# Design review: a nanobody against a Bradyrhizobium response regulator

The target was a response regulator from Bradyrhizobium, or possibly one domain of it.

Target sequence: MHLGHCQETSPGSTIVLVEDEDLLRELLEETLVEAGYGVLSTASGEEAAGLLNRGSVPRVLVTDVNLGRARMDGWEVARVARAIDPGCAILYVSGDSAHRWATEGVPQSVLLAKPFAPAQLVEAIWGLLTRSGSIPS

Starting nanobody: EVQLVESGGGVVQPGGSLRLSCAASGFTFNIVIMSWVRQAPGKGPEWVSWIVIRVSEPFYADSVKGRFTISRDNSKNTLYLQMNSLRPEDTALYYCATDDGGDDEFDSSSQGTLVTVSS

Structure prediction before any mutation:
């Protein structure tokens, strides 16, 4: 039975956001919420791993690569997400670690280099979702 | 609370091997990450290796990659660290810690076991 889910902008389109800098995290969260996504924001790789471990596997993981002093960086968080759900779409955000994407990035991920405009973030996620068949029944 | 008891430390020559164990007991249901941490004399703590429990996904500090292997007994909440090709700079107090995925500080840690690598 297929009910009218086609109207909702965020059904099954939950994003986990991993960003250690408070102001940037708030800006990115606001951008994604305004775009119609459900967002679960985290400030560290460990916090993100906890959400993923408790069954909060998102359609898209958006993670800064450099997560400050945290034990886990964005490369590691993405590997955890993909180990739980191989279909999880991965978007990395990076200021100065773009050179490592070819060796550290998970397959079929996208990297968005800082600085970027809010529209670029939304477009990158849309691209990931449309390629992945993001609305399963 | 979680209780952690480690063992396996000792004195070994450079190039030697040791295997550390850490048994977790008590309220272990919420553990997300188990870690090995070391602290050399006069130094701050250093993450050595950690494993995400749900998927058994291991991670290592660059300083130990290729020499140390973390593993876990899937039924007993026992963490292991196999340390090969030991070097004098590996000399430290080694302890294990658990994390429930909240803040980046440990939720529980063990007392530690001394590993000394010297001729």
């Amino acid at each position: 039975m297929h009910l009218g889910h086609c109207q909702e902008t965020s059904p099954g389109s939950t994003i986990v956001l991993v960003e250690d800098e408070d102001l940037l995290r708030e800006l990115l969260e606001e951008t994604l919420v305004e775009a119609g996504y459900g967002v679960l924001s985290t400030a560290s790789g460990e916090e993100a791993a906890g959400l993923l471990n408790r069954g909060s596997v998102p359609r898209v993981l958006v993670t800064d690569v450099n997560l400050g002093r945290a034990r886990m960086d964005g490369w590691e968080v993405a590997r955890v997400a993909r180990a739980i759900d191989p279909g999880c779409a991965i978007l990395y955000v990076s200021g100065d670690s773009a050179h490592r994407w070819a060796t550290e990035g998970v397959p079929q991920s996208v990297l968005l280099a800082k600085p970027f405009a809010p529209a670029q973030l939304v477009e990158a996620i849309w691209g990931l979702l449309t390629r992945s068949g993001s609305i399963p029944s | 609370e979680v209780q952690l008891v480690e063992s396996g430390g000792g004195v070994v020559q450079p190039g030697g091997s040791l295997r550390l164990s850490c048994a977790a007991s008590g309220f272990t249901f919420n553990i997300v990450i188990m870690s090995w941490v070391r602290q050399a004399p006069g130094k701050g703590p250093e993450w050595v290796s950690w494993i995400v429990i749900r998927v058994s996904e291991p991670f290592y500090a660059d300083s130990v990659k290729g020499r140390f292997t973390i593993s876990r007994d899937n039924s007993k909440n026992t963490l292991y660290l196999q340390m090969n090709s030991l070097r004098p700079e590996d000399t430290a107090l080694y302890y294990c810690a658990t994390d429930d995925g909240g803040d980046d500080e440990f939720d529980s840690s063990s007392q530690g076991t001394l590993v000394t690598v010297s001729s």

The site was mostly helical. Target E46, E47, A49, G50 and L52 to R54 formed one side, E76, R79, V80, A83 and I84 formed the other, and a loop supplied R71 and M72. Numbering runs sequentially along each chain and follows no antibody scheme.

All structures and effects on binding came from computational prediction, and none was measured. Each variant changed the nanobody, starting from the best design so far, called the parent.

## The helical face and the R71 loop

One would expect the variant with R to I at position 54 and G to D at 102 to bind about as tightly as the parent, which was retained. Binder R54 had hydrogen-bonded to the backbone of target L52 and N53. Isoleucine lost those bonds but still lay against N53 and I84, suggesting that packing could suffice here. Binder G102 had grazed target E46, while D102 found no lasting partner.

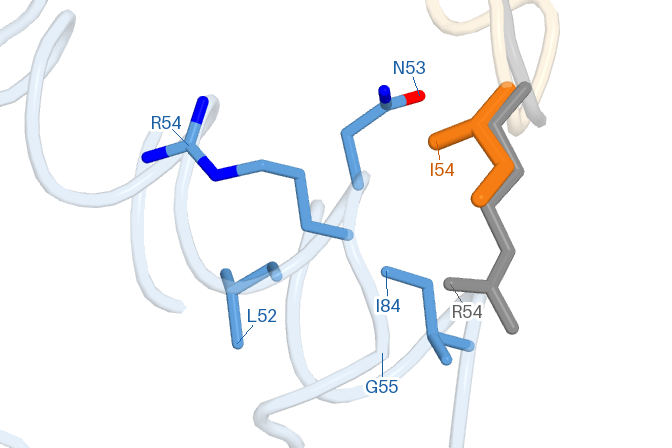
R to I at position 54 near target L52, N53 and I84, with the old side chain gray, the new one orange and target residues blue. Throughout, dashed lines are the polar contacts of just the one model drawn; the discussion ignores those that don't recur across predictions.

Introducing V to W at position 32, W to Y at 50 and V to F at 52 gave far looser predicted binding, and the changes were dropped. The original residues had rested on target A49, G50 and N53, on R71, and on V80, respectively. The variant could not be placed reliably. Two aromatic side chains in place of compact valines may have crowded the helices.

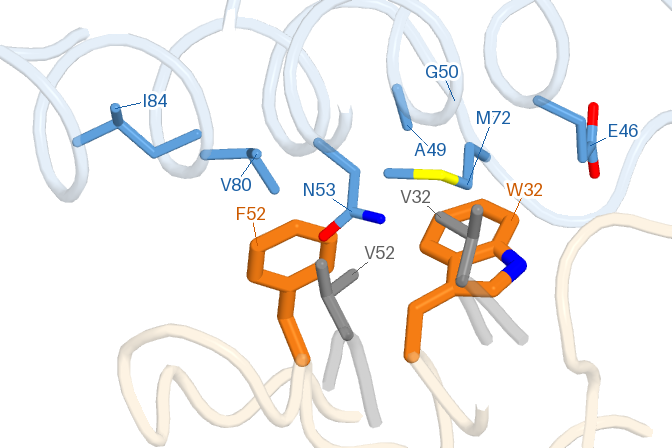
V to W at position 32 and V to F at 52, with target A49, G50, N53 and V80.

Against the target, the variant with V to A at position 32 and R to I at 54 was predicted to perform worse than the parent and was set aside. No dependable complex emerged. Trimming the side chain beside target A49 and G50 while removing the arginine's hydrogen bonds may have left this parent too little grip around target N53.

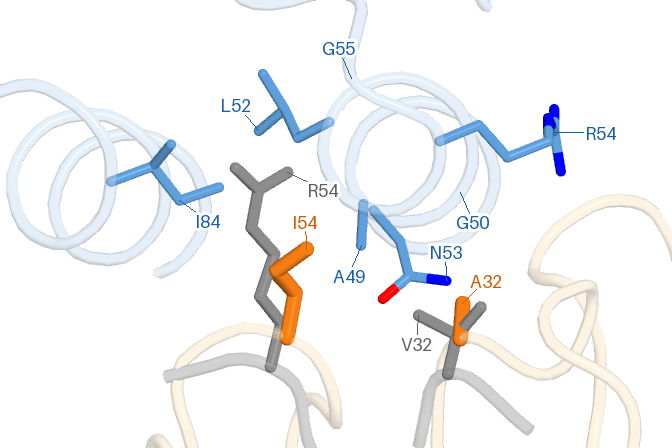
V to A at position 32 and R to I at 54, with target A49, G50, N53 and I84.

The variant combining I to V at position 33, S to Y at 35, W to Y at 50 and R to N at 54 was a far weaker binder in prediction and was discarded. Binder I33, S35 and W50 had all met target R71, and binder R54 had reached N53 and I84. The new arrangement was uncertain, but disturbing so much of R71's surroundings was a plausible cause.

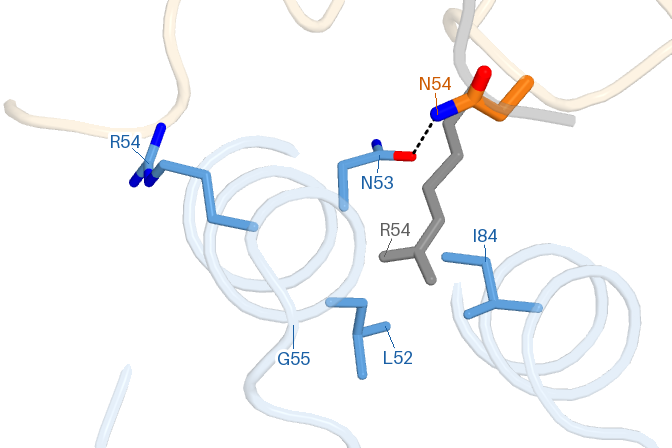
R to N at position 54, beside target L52, N53 and I84.

## The surface around target R79 and V80

With V to I at position 52, E to M at 57, F to W at 59 and G to Y at 102, predicted binding stayed put, as did the parent. Binder residue 52 shifted from target V80 to M72. Binder F59 had covered target M72, E76, R79 and V80, whereas W59 kept only E76. Meanwhile, binder M57 settled on R79 and V80, and Y102 reached target R54. Gains and losses may have cancelled.

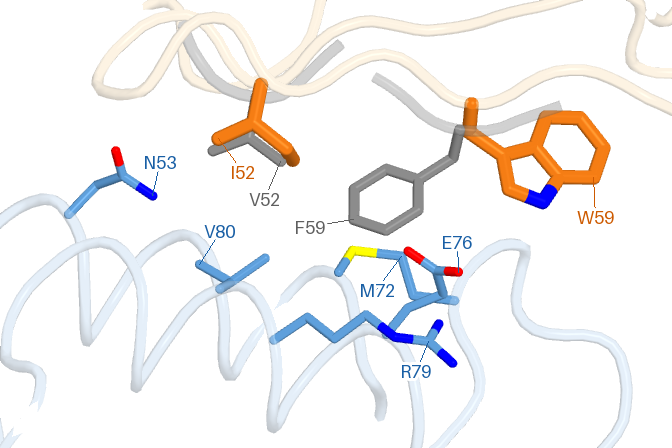
F to W at position 59 and V to I at 52, with target M72, E76, R79 and V80.

One would expect W to V at position 50 with F to H at 59 to bind far more weakly than the parent, and neither change was kept. Binder W50 had lain against target R71, and F59 across the neighboring patch. With no trustworthy structure for the variant, the likely explanation was lost surface: valine is much smaller than tryptophan, and histidine is smaller and more polar than phenylalanine.

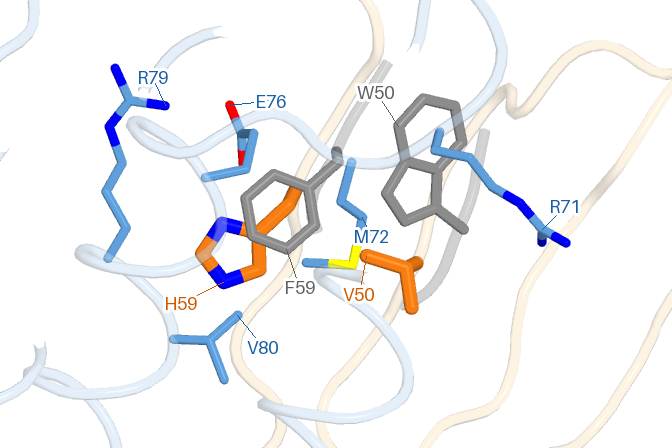
W to V at position 50 and F to H at 59, with target R71, M72, E76 and V80.

Introducing S to W at position 35 and E to M at 57 left predicted binding steady, so the parent stood. Binder W35 traded serine's hydrogen bond to target R71 for packing against E46 and R71, and binder I33 lost touch with R71. Binder M57 again lay on target R79 and V80, possibly offsetting a cost at position 35.

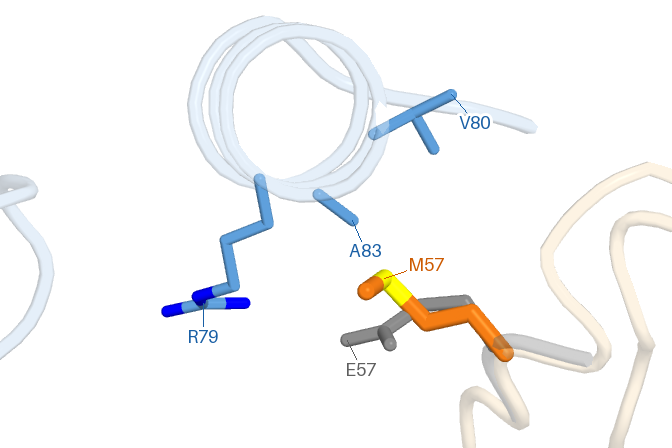
E to M at position 57, beside target R79, V80 and A83.

Against the target, the variant with V to F at position 55 and F to W at 59 was predicted to perform far worse than the parent and was rejected. Binder V55 had sat against target A83 and I84. The new complex was uncertain, but since W59 had been tolerated in another combination, suspicion fell on the bulk of F55.

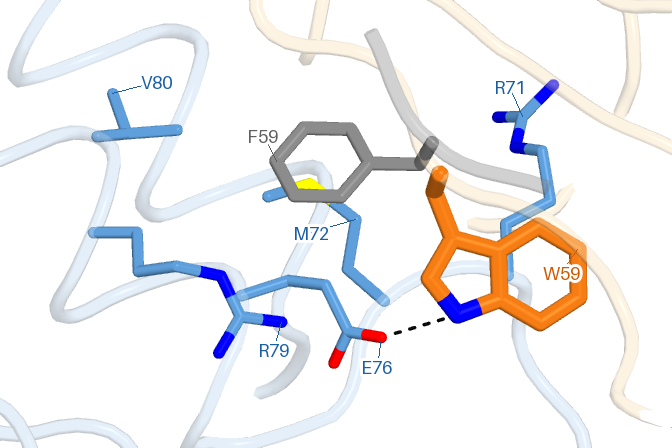
F to W at position 59, beside target M72, E76, R79 and V80.

The variant with E to M at position 57 and G to D at 102 was a stronger predicted binder, and it became the parent. Binder E57 had only brushed target R79 and A83. Methionine, flexible and nonpolar, packed against R79 and V80, while binder D102 made no stable contact. That pointed to M57, although it was never tested alone and had brought no net gain in its earlier combinations.

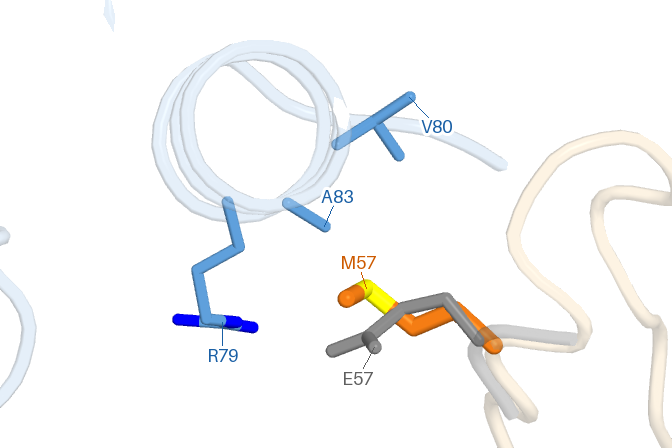
E to M at position 57, with target R79, V80 and A83.

## The helix from target E46 to R54

With F to S at position 29 and V to A at 32, predicted binding went up, and both changes were carried forward. Neither residue at 29 held a steady contact. Binder A32 gave up target A49 and G50 but kept N53, and binder R54 now hydrogen-bonded to N53 through its own backbone. These small shifts did not clearly explain the gain.

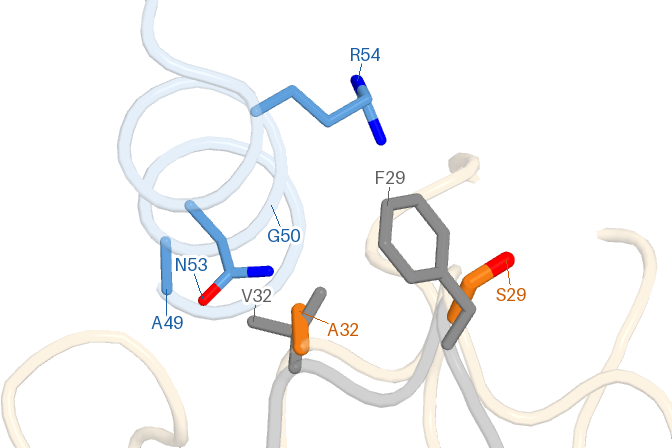
V to A at position 32 and F to S at 29, with target A49, G50 and N53.

One would expect the variant with I to N at position 33 and R to Q at 54 to bind far more weakly than the parent, which stayed. Binder I33 had rested on target E46, and binder R54 had engaged L52, N53 and I84. No reliable arrangement emerged, but polar amides may have been poor substitutes for that packing.

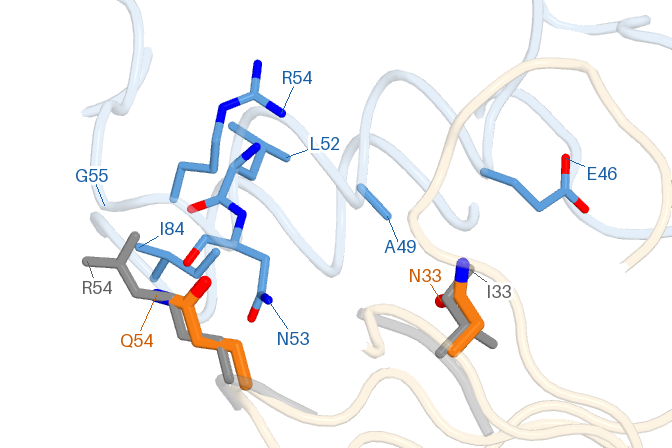
R to Q at position 54 and I to N at 33, with target E46, L52, N53 and I84.

Introducing N to S at position 30, R to I at 54, D to T at 100 and F to A at 106 gave tighter predicted binding and a new parent. Binder I54 kept the packing on target N53 and I84, and T100 preserved a backbone hydrogen bond to target R54. Binder S30 grazed N53, while A106 had no lasting partner. Elsewhere, binder D99 gained target E46 and F59 lost M72. No single change could be credited. A32 and I54, unfavorable together earlier, now coexisted, suggesting that their effect depended on the surrounding sequence.

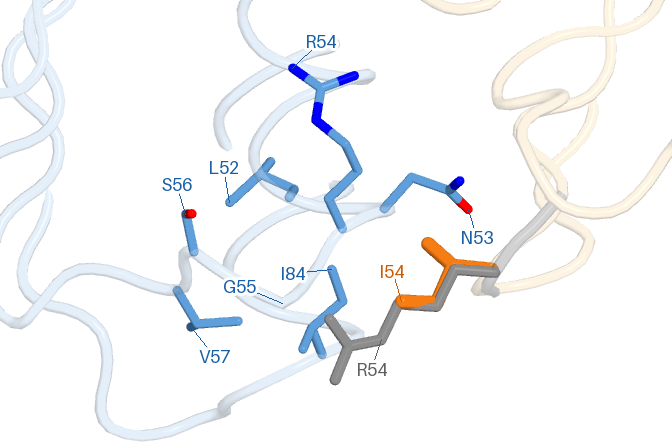
R to I at position 54, with target L52, N53 and I84.

Against the target, the variant with I to Y at position 33 and M to E at 57 performed far worse than the parent in prediction and was dropped. Binder I33 had fitted against target E46 and A49, and M57 against R79 and V80. The variant's placement was doubtful. Tyrosine may have been too large, and glutamate probably gave up methionine's packing.

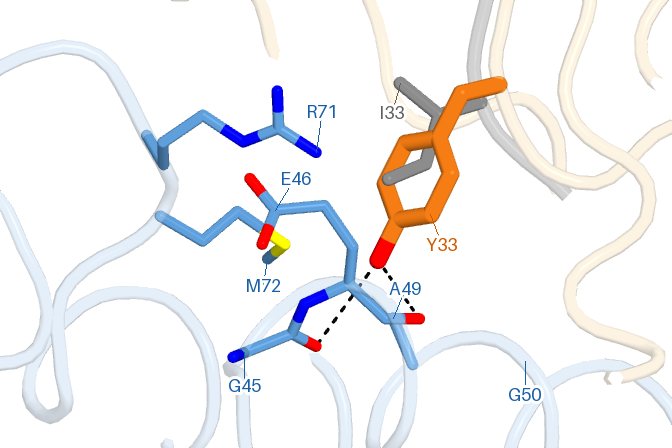
I to Y at position 33, beside target E46, A49 and R71.

The variant with T to N at position 28, S to N at 56 and D to N at 103 was a stronger predicted binder and replaced the parent. Of the three, only N103 made steady contact, hydrogen-bonding to target E47. A neutral amide can donate a bond to glutamate, which aspartate would repel. Binder S29 also gained a backbone hydrogen bond to target N53, and W50 bonded to and packed against target E76, while D99 left E46. The benefit may therefore have been spread across the interface.

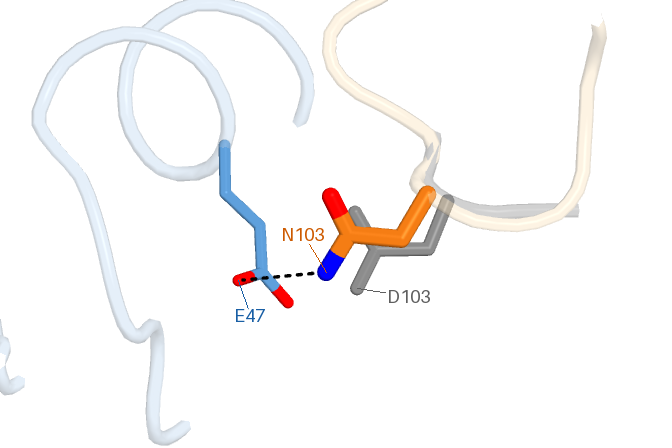
D to N at position 103, beside target E47.

## Target R71 and the helix from E76 to I84

With S to K at position 29, I to L at 33, S to T at 35 and D to E at 99, predicted binding went down, and the parent was retained. The changed residues kept their polar links to target N53 and R71, but packing thinned. Binder L33 lost target A49, and E99 held its salt bridge without lying against R71. Binder W50 also lost target E76, and V55 lost V80. Even conservative changes seemed able to disturb the fit.

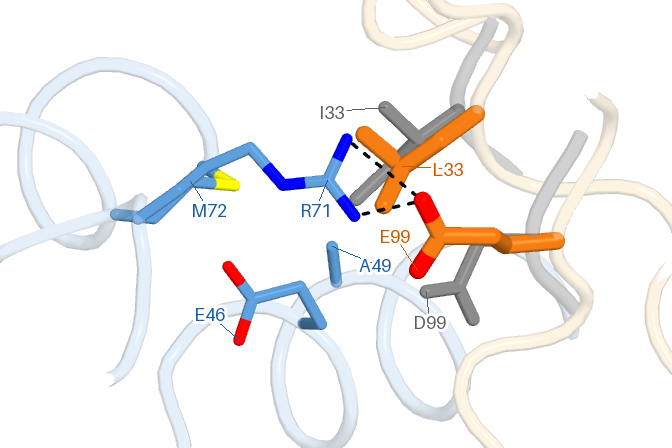
I to L at position 33 and D to E at 99, with target E46, A49 and R71.

One would expect the variant with V to M at position 55 and F to R at 59 to bind far more weakly than the parent, and it was discarded. Binder V55 had touched target V80, A83 and I84, and F59 had covered E76 and V80. No dependable structure was obtained. Methionine may have been too long, and arginine may have brought a positive charge too near target R79.

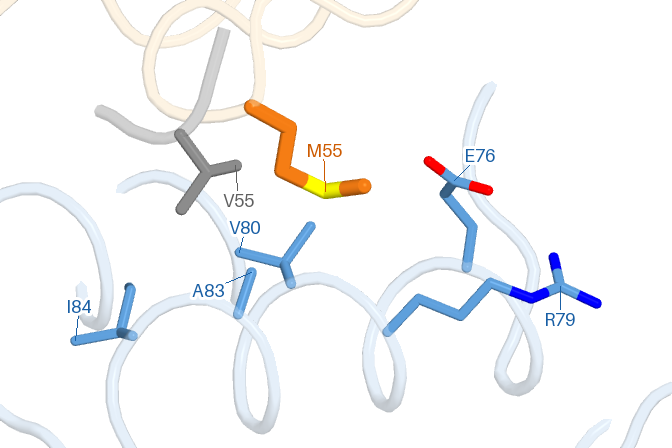
V to M at position 55, beside target V80, A83 and I84.

Introducing S to G at position 30 and F to L at 59 gave looser predicted binding, so the parent stood. Binder residue 30 still only grazed target N53. Binder L59 kept target E76 but lost V80, and W50 exchanged its E76 contacts for a hydrogen bond to the R71 backbone. The backbone bond to N53 passed from binder S29 to I31. Leucine probably covered this patch less fully than phenylalanine's ring.

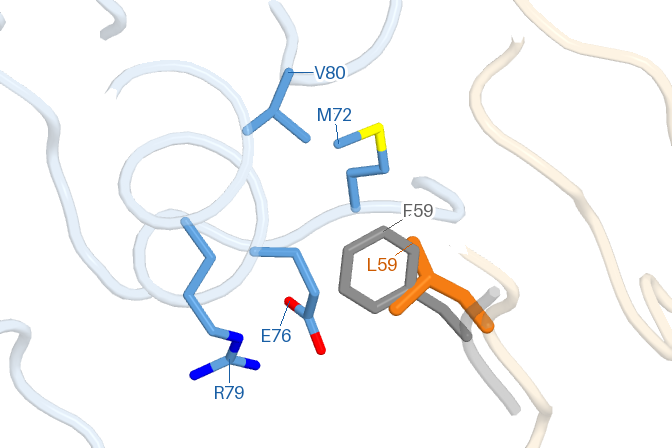
F to L at position 59, beside target E76 and V80.

## The whole interface

The best design was the variant that introduced asparagine at positions 28, 56 and 103. It also carried S29, S30, A32, I54, M57, T100, D102 and A106. Its interface was modelled with confidence, and it was predicted to bind far better than the starting nanobody.

Final nanobody: EVQLVESGGGVVQPGGSLRLSCAASGFNSSIAIMSWVRQAPGKGPEWVSWIVIIVNMPFYADSVKGRFTISRDNSKNTLYLQMNSLRPEDTALYYCATDTGDNDEADSSSQGTLVTVSS

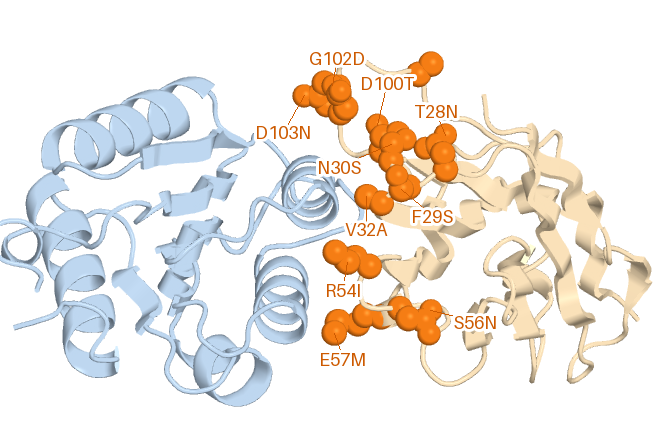
The final complex, with the target pale blue, the binder pale orange and side chains that differ from the start as orange spheres.

The predictions favored surrounding target R71 with binder W47 and W50, a hydrogen bond from S35 and a salt bridge from D99. Along the helix bearing target V80, they favored nonpolar binder side chains: compact valines at 52 and 55, methionine at 57 and phenylalanine at 59, with either isoleucine or arginine workable at 54. On the other helix, they favored a small residue at binder position 32, isoleucine at 33, a neutral hydrogen-bond donor at 103 facing target E47, and backbone bonds from 29 and 100 to target N53 and R54.

The predictions disfavored variants that added bulk at binder positions 32, 33 or 55, placed polar amides at 33 or 54, replaced W50, or put histidine, arginine or leucine at 59. Every variant combined several changes, so these preferences remain inferences about individual positions.